Substitutions in a minibinder against a restriction endonuclease-like protein

The target was a restriction endonuclease type II-like domain-containing protein from Betaproteobacteria.

Target sequence: MRLSLAEAKRLGLKIAAATPAARSTAGRGRKGRMPEDVLWMSVRASYPEAVREYQGAVPGRRFRIDVALVDEKIAIECDGWQYHGKFKSAHETDRERQNLLAVAGWLILRFTSGQIFKDLSGVSATIDAAVQQRRALL

Starting binder: QSEYQKQFAYTLSGLLKNTDFDFKSPSFLKILSDFGFDTRKVDDLSKKELKKELREFVKKYFKKQ

Backbone model:
Amino acid sequence: MRLSLAEAKRLGLKIAAATPAARSTAGRGRKGRMPEDVLWMSVRASYPEAVREYQGAVPGRRFRIDVALVDEKIAIECDGWQYHGKFKSAHETDRERQNLLAVAGWLILRFTSGQIFKDLSGVSATIDAAVQQRRALL
Amino acid sequence: QSEYQKQFAYTLSGLLKNTDFDFKSPSFLKILSDFGFDTRKVDDLSKKELKKELREFVKKYFKKQ
């Protein structure tokens, strides 16, 4: 019988075999993702149709958008530049992603954790302005 | 208790330690109201008083798990 995840954590063992870390990373909002959680809650409160961690924006690609307004094609993201900009290949991949999203018609809005914590009203107003503009064009 | 509700509770607990967060913003008050916090008198509370009320709210929220 193999150790459960809970037993391994109690014994202090590294859970390297809990490996689809990509899946855990994609779903980990409890530690160190407080700004992303605030952003999500703020958008969802005003736009119940918002989708978190949306992957359908570019057919054939698995790009993940932090918070999406799909009908308006607005991508709303917390700027996690510590994760996005650490290596040259990550910079090149992020530019490709941004370009492909733009070609697919997505408006990308990025906010820092500081904006979210200190100026959530400004963040919300920017999102509302983008929504109003996109709906006027639809 | 949904995953969204769990995220709210943990996030609010963390925000209560953040001296720069604006708890009175309209967007945040809407979130608080959606989770059952009474926002009707928030404008009458100081920042310190509001944080005290929110700490009590978080305690009650977690005990209902």
């Amino acid at each position: 019988m193999r150790l459960s995840l809970a037993e391994a954590k109690r014994l202090g063992l590294k859970i390297a075999a809990a490996t689809p870390a990509a899946r855990s990373t994609a779903g980990r909002g409890r530690k160190g993702r407080m700004p992303e959680d605030v952003l999500w809650m703020s958008v969802r409160a005003s736009y119940p149709e918002a989708v978190r961690e949306y992957q359908g924006a570019v057919p054939g690609r698995r790009f993940r958008i932090d918070v999406a307004l799909v009908d308006e094609k607005i991508a709303i993201e917390c700027d996690g530049w510590q994760y996005h900009g650490k290596f040259k290949s990550a910079h090149e991949t992020d530019r490709e992603r941004q370009n492909l999203l733009a070609v697919a018609g997505w408006l990308i809005l990025r906010f820092t954790s500081g904006q979210i914590f200190k100026d959530l009203s400004g963040v919300s107003a920017t999102i509302d302005a983008a929504v109003q503009q996109r709906r006027a064009l639809l | 208790q949904s995953e969204y509700q769990k995220q709210f509770a943990y996030t609010l607990s963390g925000l209560l330690k953040n001296t720069d967060f604006d708890f009175k913003s309209p967007s945040f008050l809407k979130i608080l109201s959606d989770f059952g916090f009474d926002t009707r008198k928030v404008d009458d509370l100081s920042k310190k008083e509001l944080k005290k009320e929110l700490r009590e709210f978080v305690k009650k929220y977690f005990k209902k798990q």

All structures and changes in binding described here came from computation, and none was measured.

Round 1 made Y4H and Y10K in the binder's first helix. The predicted effect was neutral, so the starting design remained the current lead. Histidine kept the tyrosine's contact with target R44 but lost M41, and lysine failed to replace Y10 against target R30. Those lost contacts seemed to matter little in this design.

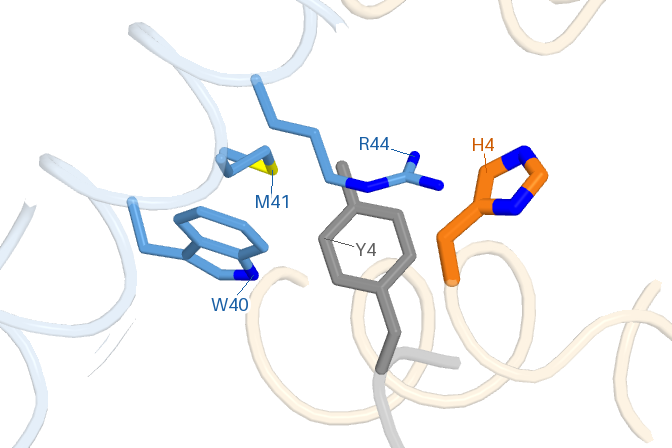
Y4H near target W40, M41 and R44, with the old side chain gray, the new one orange and target residues blue. Each close-up shows one of several predicted models, with close polar atoms joined by dashes; the discussion ignores those that don't recur across predictions.

Round 2 tried F28R in the second helix, which was predicted to impair binding severely. The phenylalanine had only grazed target L120, yet the variant could not be placed reliably on the target. So light a contact hardly explained the loss; perhaps the ring supported the binder's own core, where a charge would be costly.

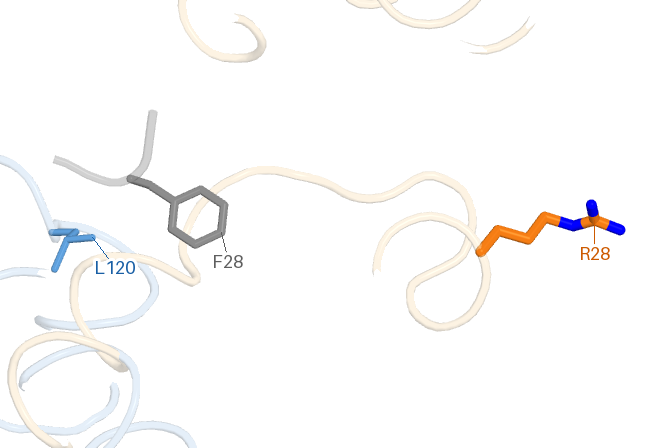
F28R laid onto the earlier design's pose, beside target L120.

Round 3 paired F21Y in the loop with S27K in the second helix, and the predicted effect was strongly negative. Binder F21 had rested against target V38 and F117, while S27 had touched target L120 and hydrogen bonded to S124. No dependable complex emerged. A hydroxyl in a greasy patch or a long, charged chain in a small space could each have been responsible.

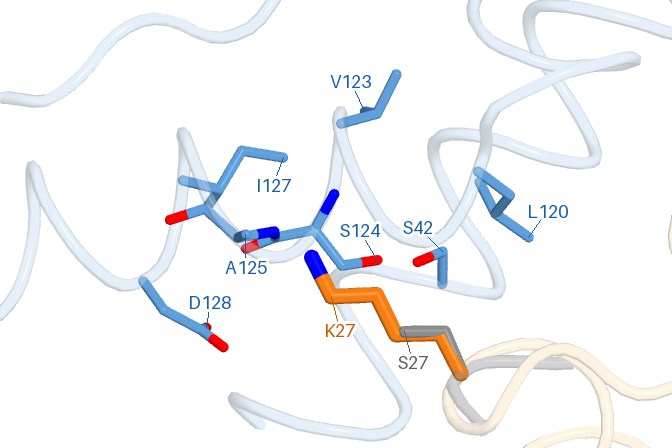
S27K laid onto the earlier design's pose, near target S42, L120 and S124.

Round 4 made the loop substitution D22N, which was predicted to improve binding and became the current lead. Both residues formed the same main-chain hydrogen bond with the backbone of target F117, but binder S27 gained a hydrogen bond to target S121. Removing the charge may have helped the loop and the adjoining helix settle against the target.

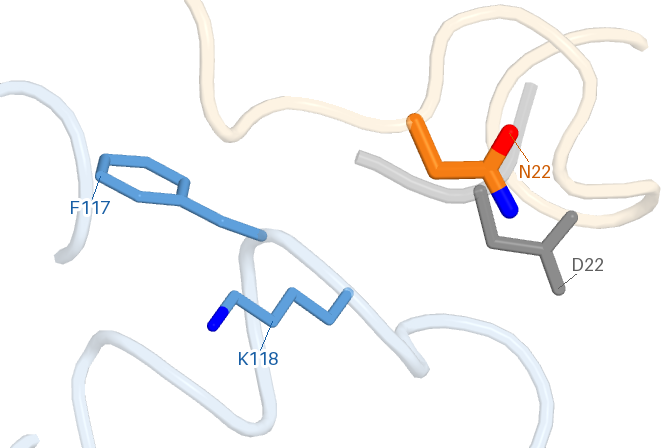
D22N beside target F117 and K118.

Round 5 combined S27A and D34Q in the second helix. The pair was superior by the score and was carried forward. Alanine gave up serine's side-chain hydrogen bonds to target S121 and S124, but lay against L120 and S121 and kept the backbone bond to S121. Where aspartate had scarcely reached target A45, the longer glutamine leaned on it and bonded to its backbone. Binder Q7 also met target M41, and binder K30 bonded to target S46. Either substitution could have supplied the gain.

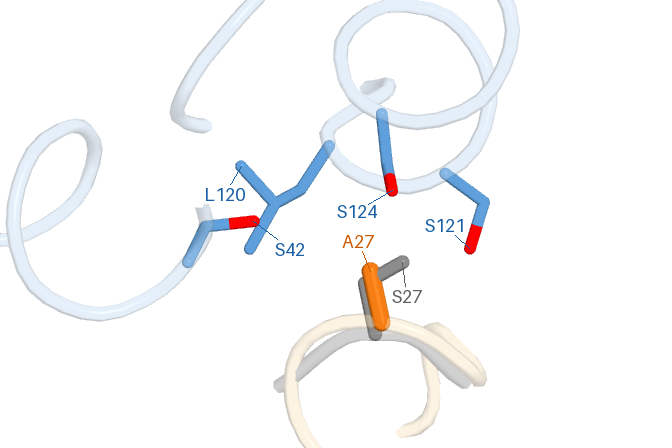
S27A among target S42, L120, S121 and S124.

In round 6, F8W in the first helix was far inferior to the current lead by the score. Both rings sat against target M41, but binder Q7 lost a hydrogen bond to target W40, and binder F28 came away from target L120. The larger ring probably shifted the binder enough to disturb both helices' contacts.

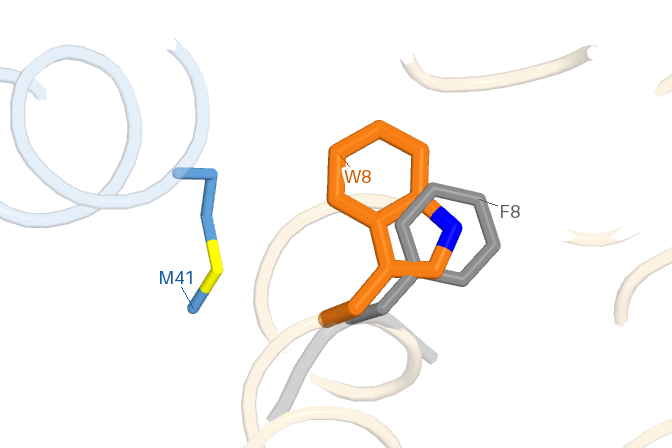
F8W beside target M41, with the old binder laid onto the new pose.

Round 7 introduced G14R in the first helix and P26S in the second. Predicted binding was essentially unchanged, and the pair was dropped. Arginine made fuller contact with target M34 than glycine had, and serine turned proline's slight touch on target S121 into backbone and side-chain hydrogen bonds. Binder F28 lost its packing with target L120, possibly offsetting these additions.

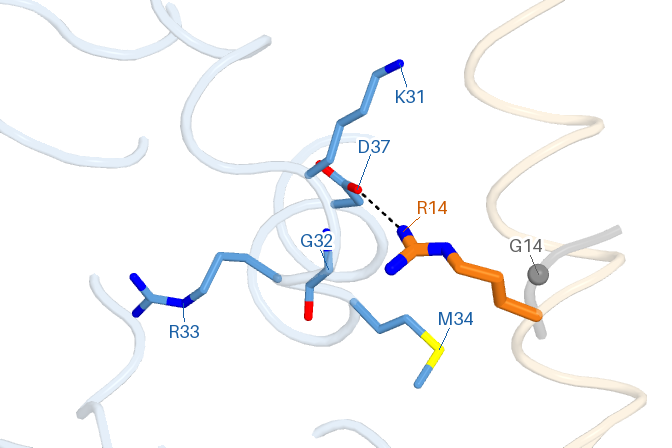
G14R near target K31, R33, M34 and D37.

Round 8 paired P26S with the loop substitution N18R. The predicted effect was positive, and both entered the current lead. Serine again bonded to target S121, having a backbone NH and a hydroxyl that proline lacks. Arginine lay against target F117, which asparagine had only brushed, although binder F21 lost target V38. Arginine's long chain and flat tip suit an aromatic face, and the contrast with round 7 suggested a role for it, but neither substitution was tested alone.

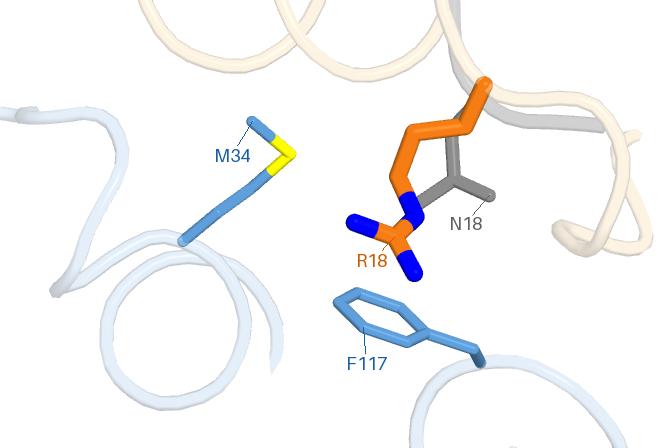
N18R beside target M34 and F117.

Round 9 tried Q7D in the first helix and D20E in the loop, which together were predicted to impair binding. Position 7 traded faint contacts with target W40 and R52 for one with M41. Glutamate packed more fully against target F117 and K118 than aspartate had, while binder F28 lost target L120. The extra loop contact was evidently insufficient, though the cause of the decline remained unclear.

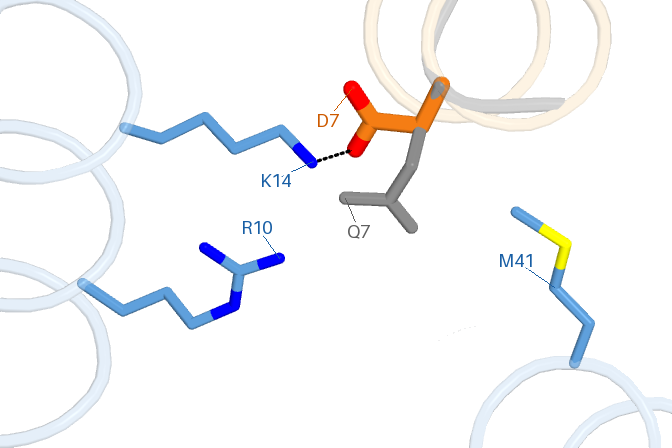
Q7D with target R10, K14 and M41, the old binder laid onto the new pose.

Round 10 put L15Y in the first helix and A27W in the second, with a strongly negative predicted effect. Leucine had nestled among target M34, V38 and F117, and alanine had sat close to target L120 and S121. The variant had no convincing bound arrangement, suggesting that at least one site lacked room for an aromatic ring.

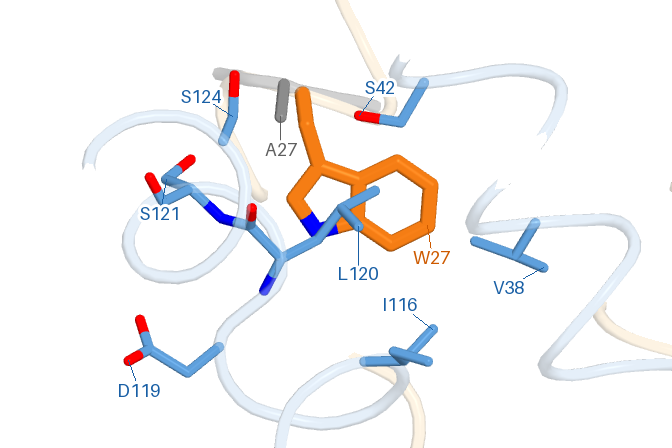
A27W laid onto the earlier design's pose, near target V38, S42, L120, S121 and S124.

In round 11, R18H and S26T were inferior by the score. Histidine in the loop touched target M34 as well as F117, and binder F21 regained target V38. Threonine kept the backbone hydrogen bond to target S121 but lost the side-chain one. That bond, or arginine's fit on the ring, may have been worth more than the added packing.

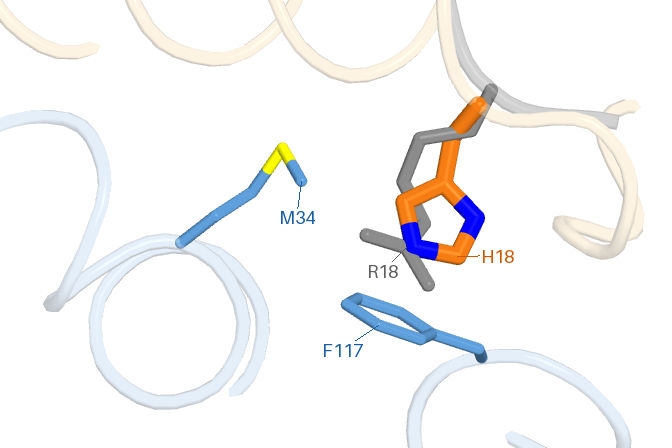
R18H beside target M34 and F117.

Round 12 made Y4W and D20Y, and the predicted effect was negative. In the current lead, binder Y4 spanned target W40, M41 and R44, whereas tryptophan missed W40. The new loop tyrosine settled against target F117, which aspartate had only skimmed, but binder F28 and K30 lost their packing with target L120 and A45, respectively. Added bulk at either position may have displaced the second helix.

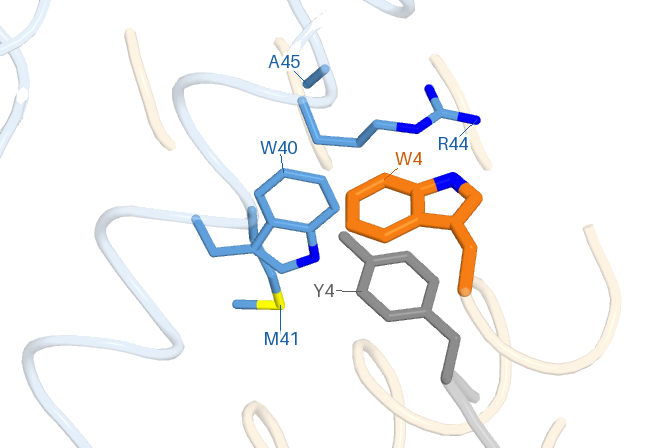
Y4W near target W40, M41, R44 and A45.

Round 13 joined R18V in the loop to K30N in the second helix and was predicted to impair binding. Valine only brushed target K31, M34 and F117. Asparagine gave up lysine's packing with target A45 and its hydrogen bond to S46. Binder F21 recovered target V38, but both new side chains appeared too short to replace the old contacts.

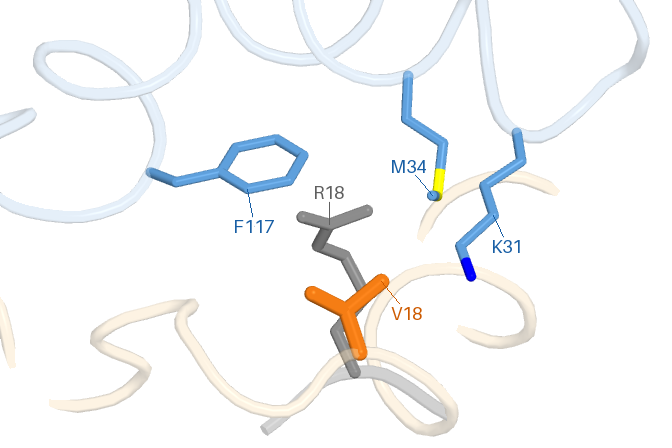
R18V near target K31, M34 and F117.

Round 14 tested Y4V alone, and it was inferior by the score. Valine kept target R44 but lost W40 and M41. Since histidine had been tolerated in round 1 despite losing M41, a ring may suit this position better than a short, branched side chain, which also favors helices less. That earlier result, however, involved a different lead and a second substitution.

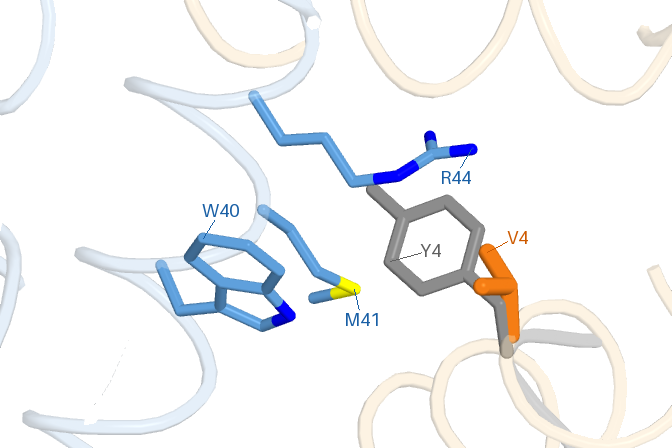
Y4V near target W40, M41 and R44.

Round 15 introduced G14Y in the first helix and I31Y in the second, which were predicted to impair binding greatly. Glycine had lightly touched target M34, and isoleucine had fitted against target M41 and S42. No trustworthy pose remained. Crowding at binder position 31 was plausible, since position 14 had accepted arginine, but the effects were not separated.

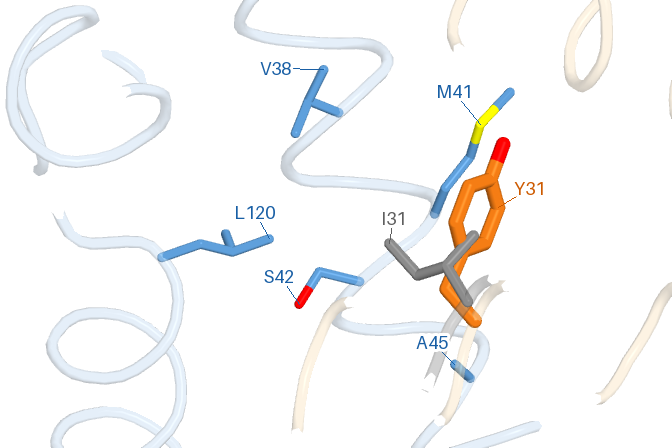
I31Y among target V38, M41, S42, A45 and L120.

Round 16 made T19D in the loop, which left predicted binding about the same and was not kept. Neither residue held a lasting contact with the target, so the new charge presumably had little to act on.

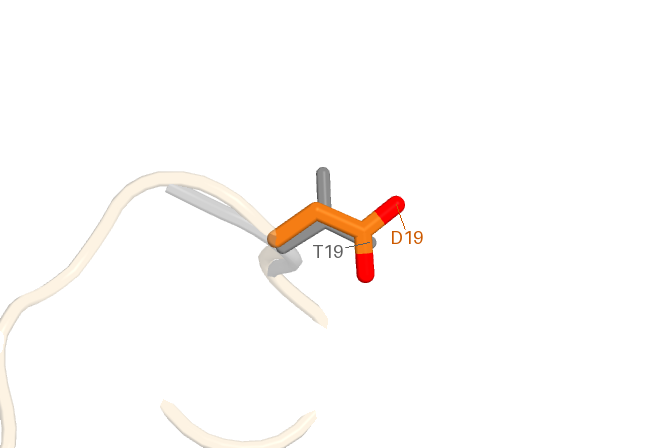
T19D, with no target residue close enough to be drawn.

Round 17 combined L15R and A27N, and the variant was far inferior by the score. It could not be positioned with confidence. Arginine brought a charge to leucine's hydrophobic site among target M34, V38 and F117, while asparagine added polar bulk where alanine had met target L120. As in round 10, either position could have caused the loss.

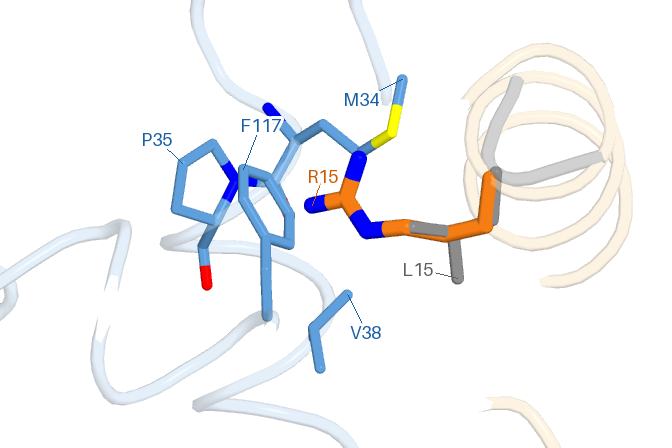
L15R laid onto the earlier design's pose, near target M34, P35, V38 and F117.

The best design overall came from round 8 and carried N18R, D22N, P26S, S27A and D34Q. It was far superior to the start by the score, with a confidently predicted interface.

Final binder: QSEYQKQFAYTLSGLLKRTDFNFKSSAFLKILSQFGFDTRKVDDLSKKELKKELREFVKKYFKKQ

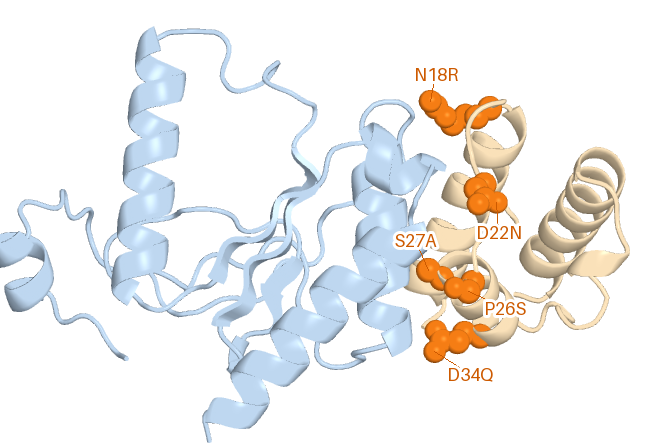
The whole final complex, with the target pale blue, the binder pale orange and side chains that differ from the start as orange spheres.

The predictions favored a closely fitted hydrophobic center: binder F8 and I31 against target M41, binder L15 among target M34, V38 and F117, binder F21 on target F117, and a small residue at binder position 27, along with F28, by target L120. In the first helix, tyrosine suited position 4, while E3 formed a salt bridge with target R28 and T11 met target D37, though neither of those two was varied.

Around that center, the predictions favored polar residues of suitable reach. These were R18 and an uncharged N22 at target F117, S26 bonding to target S121, and the long K30 and Q34 at target A45 and S46, with much of this evidence coming from paired substitutions. They disfavored valine at binder position 4, tryptophan at 8 and arginine at 28, as well as every pair that put a bulkier or charged residue at 15, 21, 27 or 31.